User: This site on a DUF3486 family protein from Hyphomicrobiales mixes charged side chains, exposed backbone and nonpolar strand residues. How can a 71-residue minibinder satisfy all three?

Target: MTLNIDDYDDYVDQDIRLIILRALAAEDNGAMHEGRLEIELKRFGYSKTREYIRNQLTFLEKTAGAVRNIVSGTVMVATIRKAGRAHLDRAQFLEGVKRPADPD

Starting binder: MEEEFRKIFEELLKEFGFEPVRFYRKEKNGLYYFKFERNGKRYRSPGFGDSELKEFRDFLYHRLKELAEEQ

Expert: The structures and binding effects here are all computed, and none has been tested experimentally. Initially, the binder's strands meet the target's Glu27–Asn29 loop and Arg36, a binder loop lies against target Ala31–His33, and the binder's second helix covers target Ser72–Val77. Each round is compared with the running best.

User: Is Y24R/R44E expected to keep, gain or lose binding?

Expert: It is likely to gain binding, and becomes the running best. On the binder's first strand, Tyr24 only grazes target Asp28, whereas Arg24 forms a salt bridge with it. On the third strand, Glu44 has less contact with target Asn29 than Arg44 does. The new charge pair may explain the gain, but neither replacement is tested alone.

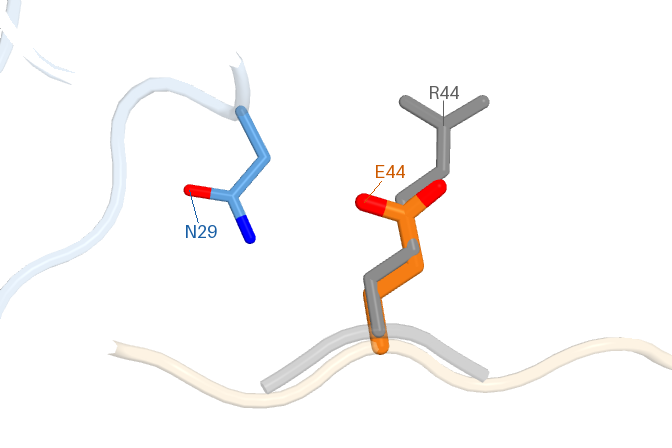
R44E beside target Asn29, with the old side chain gray, the new one orange and target residues blue. Throughout, dashed lines are the polar contacts of just the one model drawn; the description keeps to bonds found in a majority of the models.

User: Should E44D/E55D go into affinity maturation?

Expert: It is optional; predicted binding is about the same, so the running best stays. Both binder acids shorten by one carbon. Asp44 still just brushes target Asn29, while Asp55, in the second helix, keeps contact with target Val75 and adds a salt bridge to target Arg50. An extra charge pair need not bring a net gain.

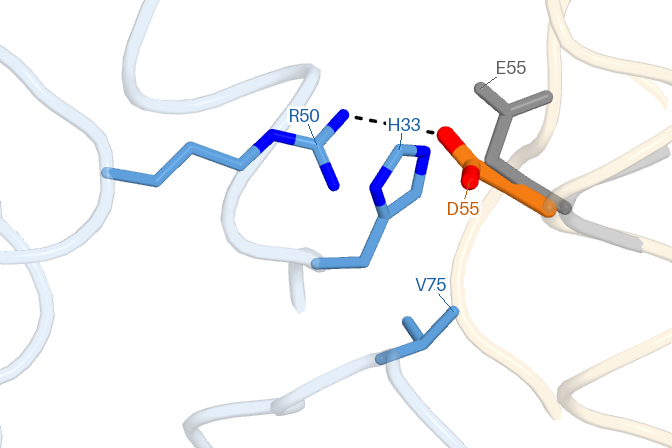
E55D with target His33, Arg50 and Val75.

User: What's the verdict on F48T?

Expert: Unfavorable, with much weaker predicted binding. The binder's loop residue Phe48 rests against target His33, but with threonine there is no reliable bound arrangement. A small, polar side chain probably cannot replace the ring's broad contact.

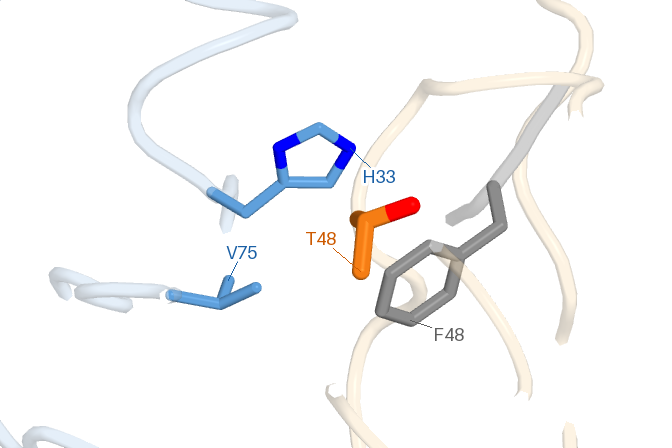
F48T, overlaid on the earlier design's pose, with target His33 and Val75.

User: Would L31Q/H62D be worth keeping?

Expert: No, modelled binding declines. Gln31, on the binder's second strand, lies against target Arg36 as leucine does. In the second helix, Asp62 keeps histidine's contacts with target Ser72 and Gly73 and adds a hydrogen bond to the Gly73 backbone. However, binder Asp58 loses its hydrogen bonds to target Thr74, perhaps because the two nearby acids repel.

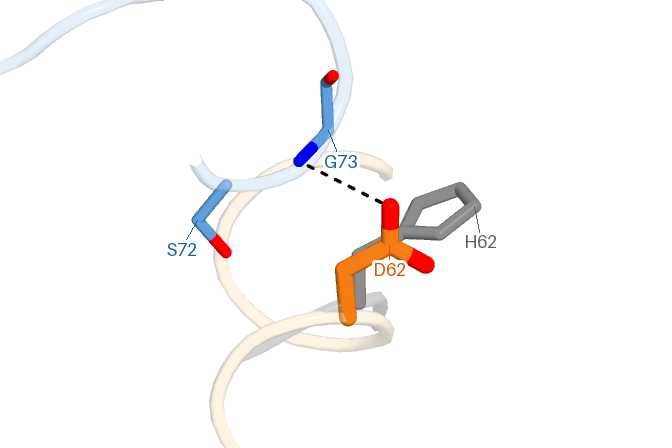
H62D with target Ser72 and Gly73.

User: Give me a call on F59R: keep, cut or indifferent?

Expert: Cut; predicted binding worsens sharply. Phe59, in the binder's second helix, covers target Ser72, Val75 and Val77 and makes a backbone hydrogen bond with Ser72. Arginine leaves no dependable docking position, plausibly because it puts a charge against the nonpolar valines.

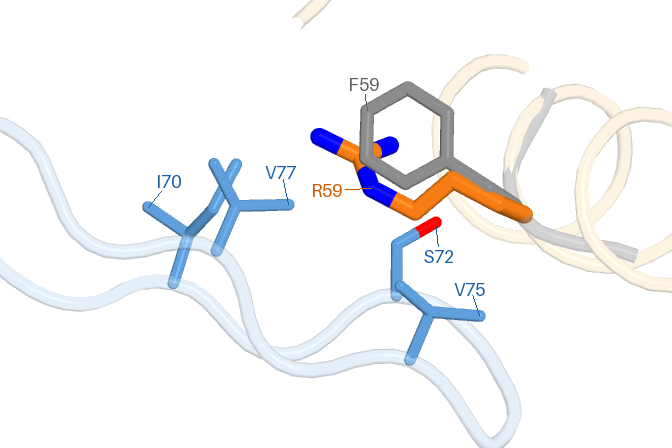
F59R, overlaid on the earlier design's pose, with target Ile70, Ser72, Val75 and Val77.

User: How does binding shift, if at all, with L31Q/D58H?

Expert: The prediction shifts far downward. Binder His58 keeps aspartate's hydrogen bonds to the side chain and backbone of target Thr74, and also presses against Gly73 and Thr74. But binder Gln31 only skims target Arg36, and binder Glu55 leaves target Val75. The larger ring may fit this turn poorly, though L31Q could share the blame.

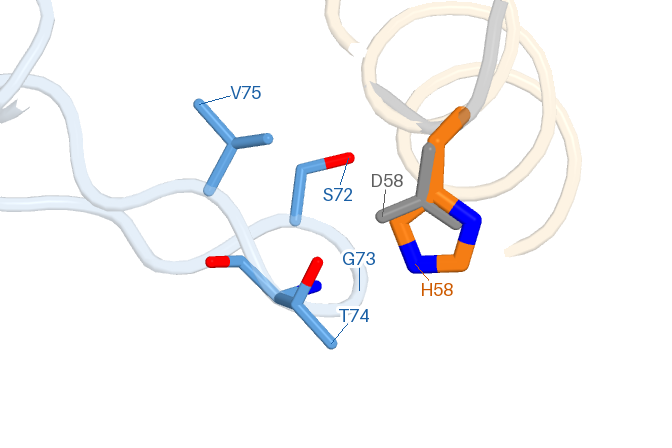
D58H with target Ser72, Gly73, Thr74 and Val75.

User: Would M1P/E52D keep, gain or lose binding?

Expert: It is likely to keep it, and the running best stays. The binder's first residue has no lasting target contact as methionine or proline. In the binder loop, Asp52 preserves glutamate's hydrogen bond to target His33 and salt bridge to Arg36, so either acid seems to reach.

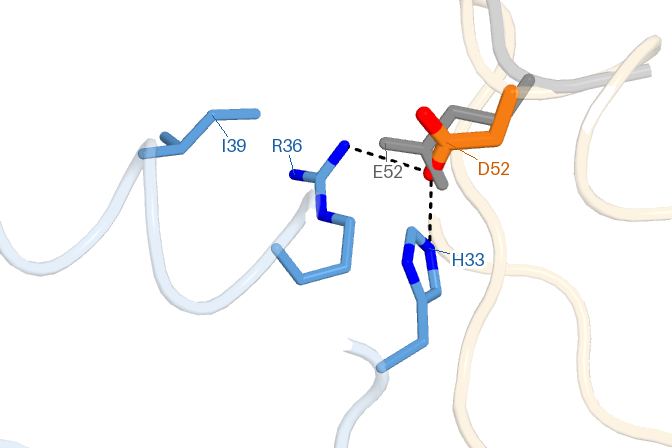
E52D with target His33, Arg36 and Ile39.

User: Should F59W be carried forward?

Expert: Yes; it is predicted to boost binding and becomes the running best. Binder Trp59 covers the same target Ser72, Val75 and Val77, and its larger ring system probably buries them more fully. Binder residues 59 and 63 lose their backbone hydrogen bonds with target Ser72, but binder Glu66 now bonds to that serine, and binder Glu52 settles against target His33.

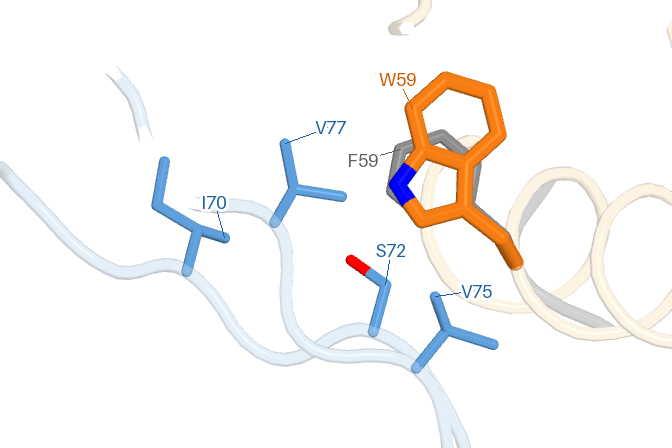
F59W with target Ile70, Ser72, Val75 and Val77.

User: What's the verdict on K26M/W59L?

Expert: Unfavorable, with far weaker computed binding. On the binder's first strand, methionine forfeits the salt bridge from Lys26 to target Asp28. Binder Leu59 still touches target Val75 but no longer lies against Ser72 or Val77. Backbone hydrogen bonds with Ser72 return, while the bond from binder Glu66 goes. Both the lost charge and the reduced coverage could matter.

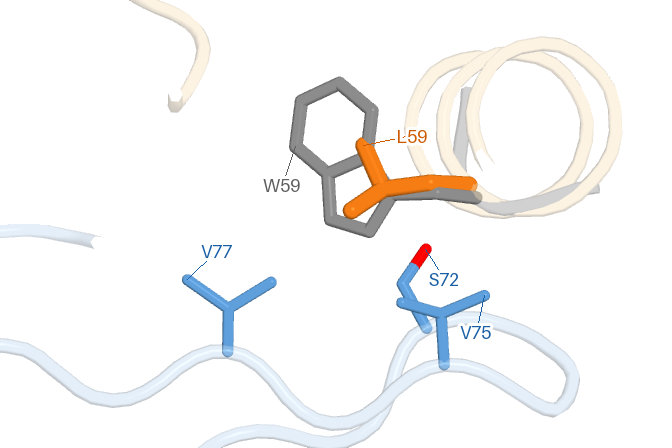
W59L with target Ser72, Val75 and Val77.

User: If I8V/E66Q were adopted, would it be worth keeping?

Expert: Yes, predicted binding improves, making this the running best. Position 8, in the binder's first helix, has no persistent target contact either way. In the second helix, Gln66 keeps glutamate's hydrogen bond to target Ser72, nestles against it and adds a bond to the target's Val71 backbone, although binder Glu52 eases off target His33. An amide can donate hydrogen bonds, unlike a carboxylate, which may suit this strand, but I8V could also contribute.

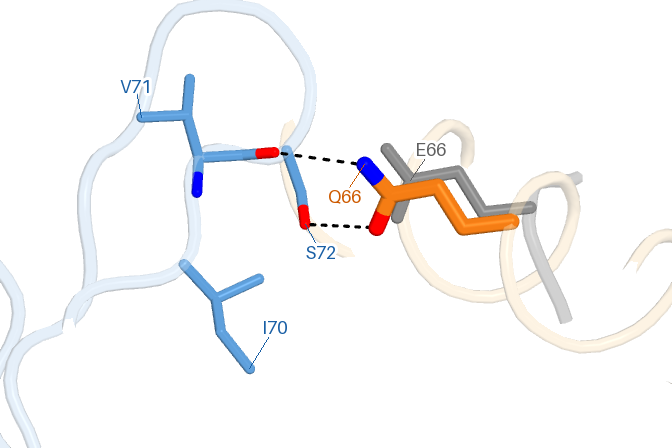
E66Q with target Ile70, Val71 and Ser72.

User: Keep, cut or indifferent on W59Y?

Expert: Cut; modelled binding worsens. Binder Tyr59 touches the same target Ser72, Val75 and Val77, and backbone hydrogen bonds with Ser72 reappear. Yet binder Gln66 loses its bond to that serine, binder Arg63 stops resting on it, and binder Pro46 leaves target His33. The smaller ring may seat the helix differently.

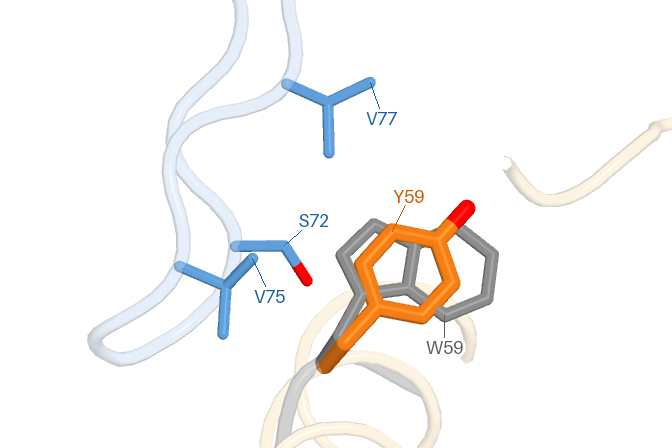
W59Y with target Ser72, Val75 and Val77.

User: Which way does binding move with S45T/D58E?

Expert: Steeply downward, by prediction. Thr45, on the binder's third strand, keeps serine's backbone hydrogen bond with target Asn29. Binder Glu58 still bonds to target Thr74 and adds contact with Gly73 and Thr74. Meanwhile, binder Pro46 loses target His33, and binder Arg63 loses target Ile70 and Ser72. The longer acid may displace the helix, though threonine's effect is not separated.

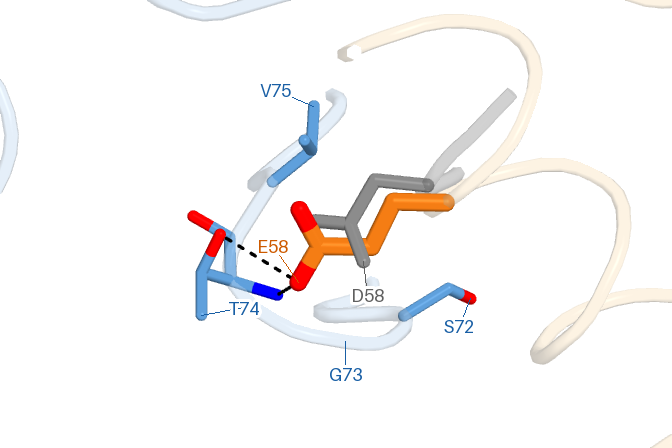
D58E with target Ser72, Gly73, Thr74 and Val75.

User: Is D58E/H62N expected to keep, gain or lose binding?

Expert: It is likely to lose a great deal. Binder Asn62 keeps histidine's contacts with target Ser72 and Gly73, and binder Glu58 again bonds to Thr74 while pressing on the turn. Binder Pro46 and Arg63 again lose target His33 and Ser72, respectively. The repeated pattern casts suspicion on the shared D58E.

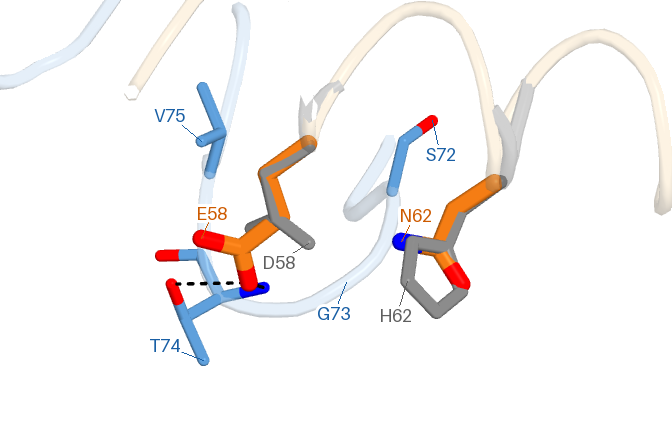
D58E/H62N with target Ser72, Gly73, Thr74 and Val75.

User: Should W59Y/H62N go into affinity maturation?

Expert: No; it is predicted to undermine binding. Both binder residues retain their target neighbors, but binder Gln66 loses its bonds to target Val71 and Ser72. The decline resembles that of W59Y alone, suggesting that H62N costs little and that D58E drives the previous round's larger drop.

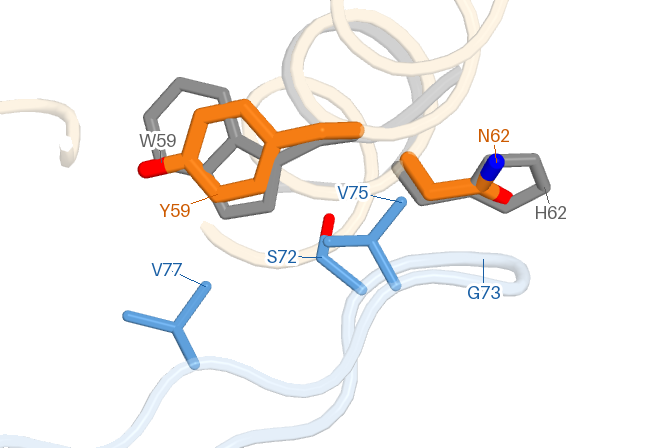
W59Y/H62N with target Ser72, Gly73, Val75 and Val77.

User: And the verdict on R42E/W59Y?

Expert: Unfavorable, with weaker predicted binding. Position 42, on the binder's third strand, has no stable target contact with either charge. The contact changes match those of W59Y alone, so tyrosine probably accounts for the loss.

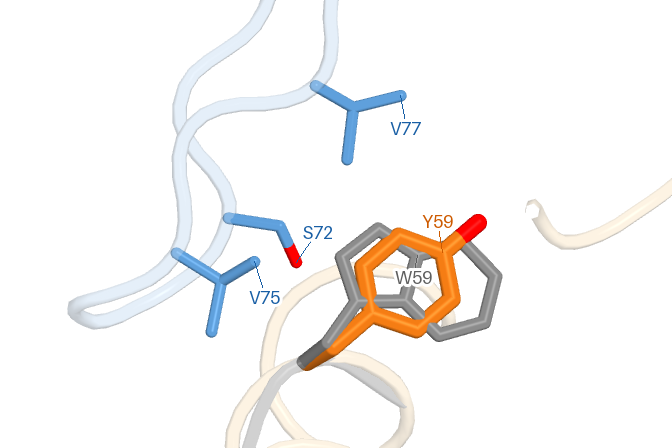
W59Y with target Ser72, Val75 and Val77.

User: Would M1P/W59Y be worth keeping?

Expert: No, computed binding declines. Binder Pro1, like methionine, makes no sustained contact. With Tyr59, binder Gln66 loses its bonds to target Val71 and Ser72, and binder Arg63 approaches the like-charged target Arg68. Tyrosine is again the likelier cause.

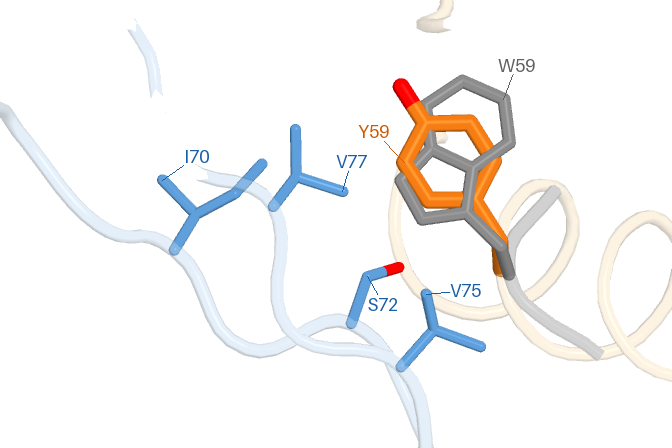
W59Y with target Ile70, Ser72, Val75 and Val77.

User: Which design is best overall, and what does this target want?

Expert: The best carries I8V/Y24R/R44E/F59W/E66Q. It is predicted to bind far better than the start, with a confidently modelled interface.

Final binder: MEEEFRKVFEELLKEFGFEPVRFRRKEKNGLYYFKFERNGKRYESPGFGDSELKEFRDWLYHRLKQLAEEQ

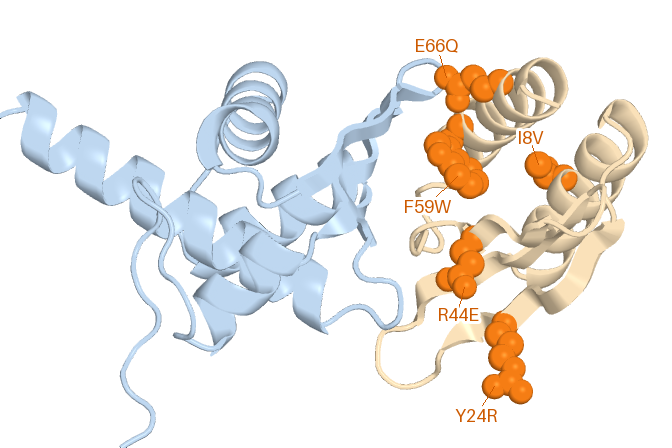
The final complex, with the target pale blue, the binder pale orange and side chains that differ from the start as orange spheres.

The predictions favor aromatic side chains at two binder positions: phenylalanine at 48 against target His33, and tryptophan at 59 over target Ser72, Val75 and Val77. They also favor a short aspartate at binder position 58 for target Thr74, and apparently glutamine at 66 for the target's Val71 backbone and Ser72. Either acid serves at binder position 52, facing target His33 and Arg36.

Near the target's Asp28, the favored binder keeps Lys26, and its Glu44 ends up hydrogen-bonded to target Asn29. Binder Arg24 arrives with a predicted gain, but its salt bridge is absent from the final model, so its role is uncertain.

On the binder, the predictions argue against threonine at 48, smaller or charged residues at 59 and, from paired replacements only, longer side chains at 58 or a second acid at 62. An added contact seems to help only when the rest of the interface stays well seated.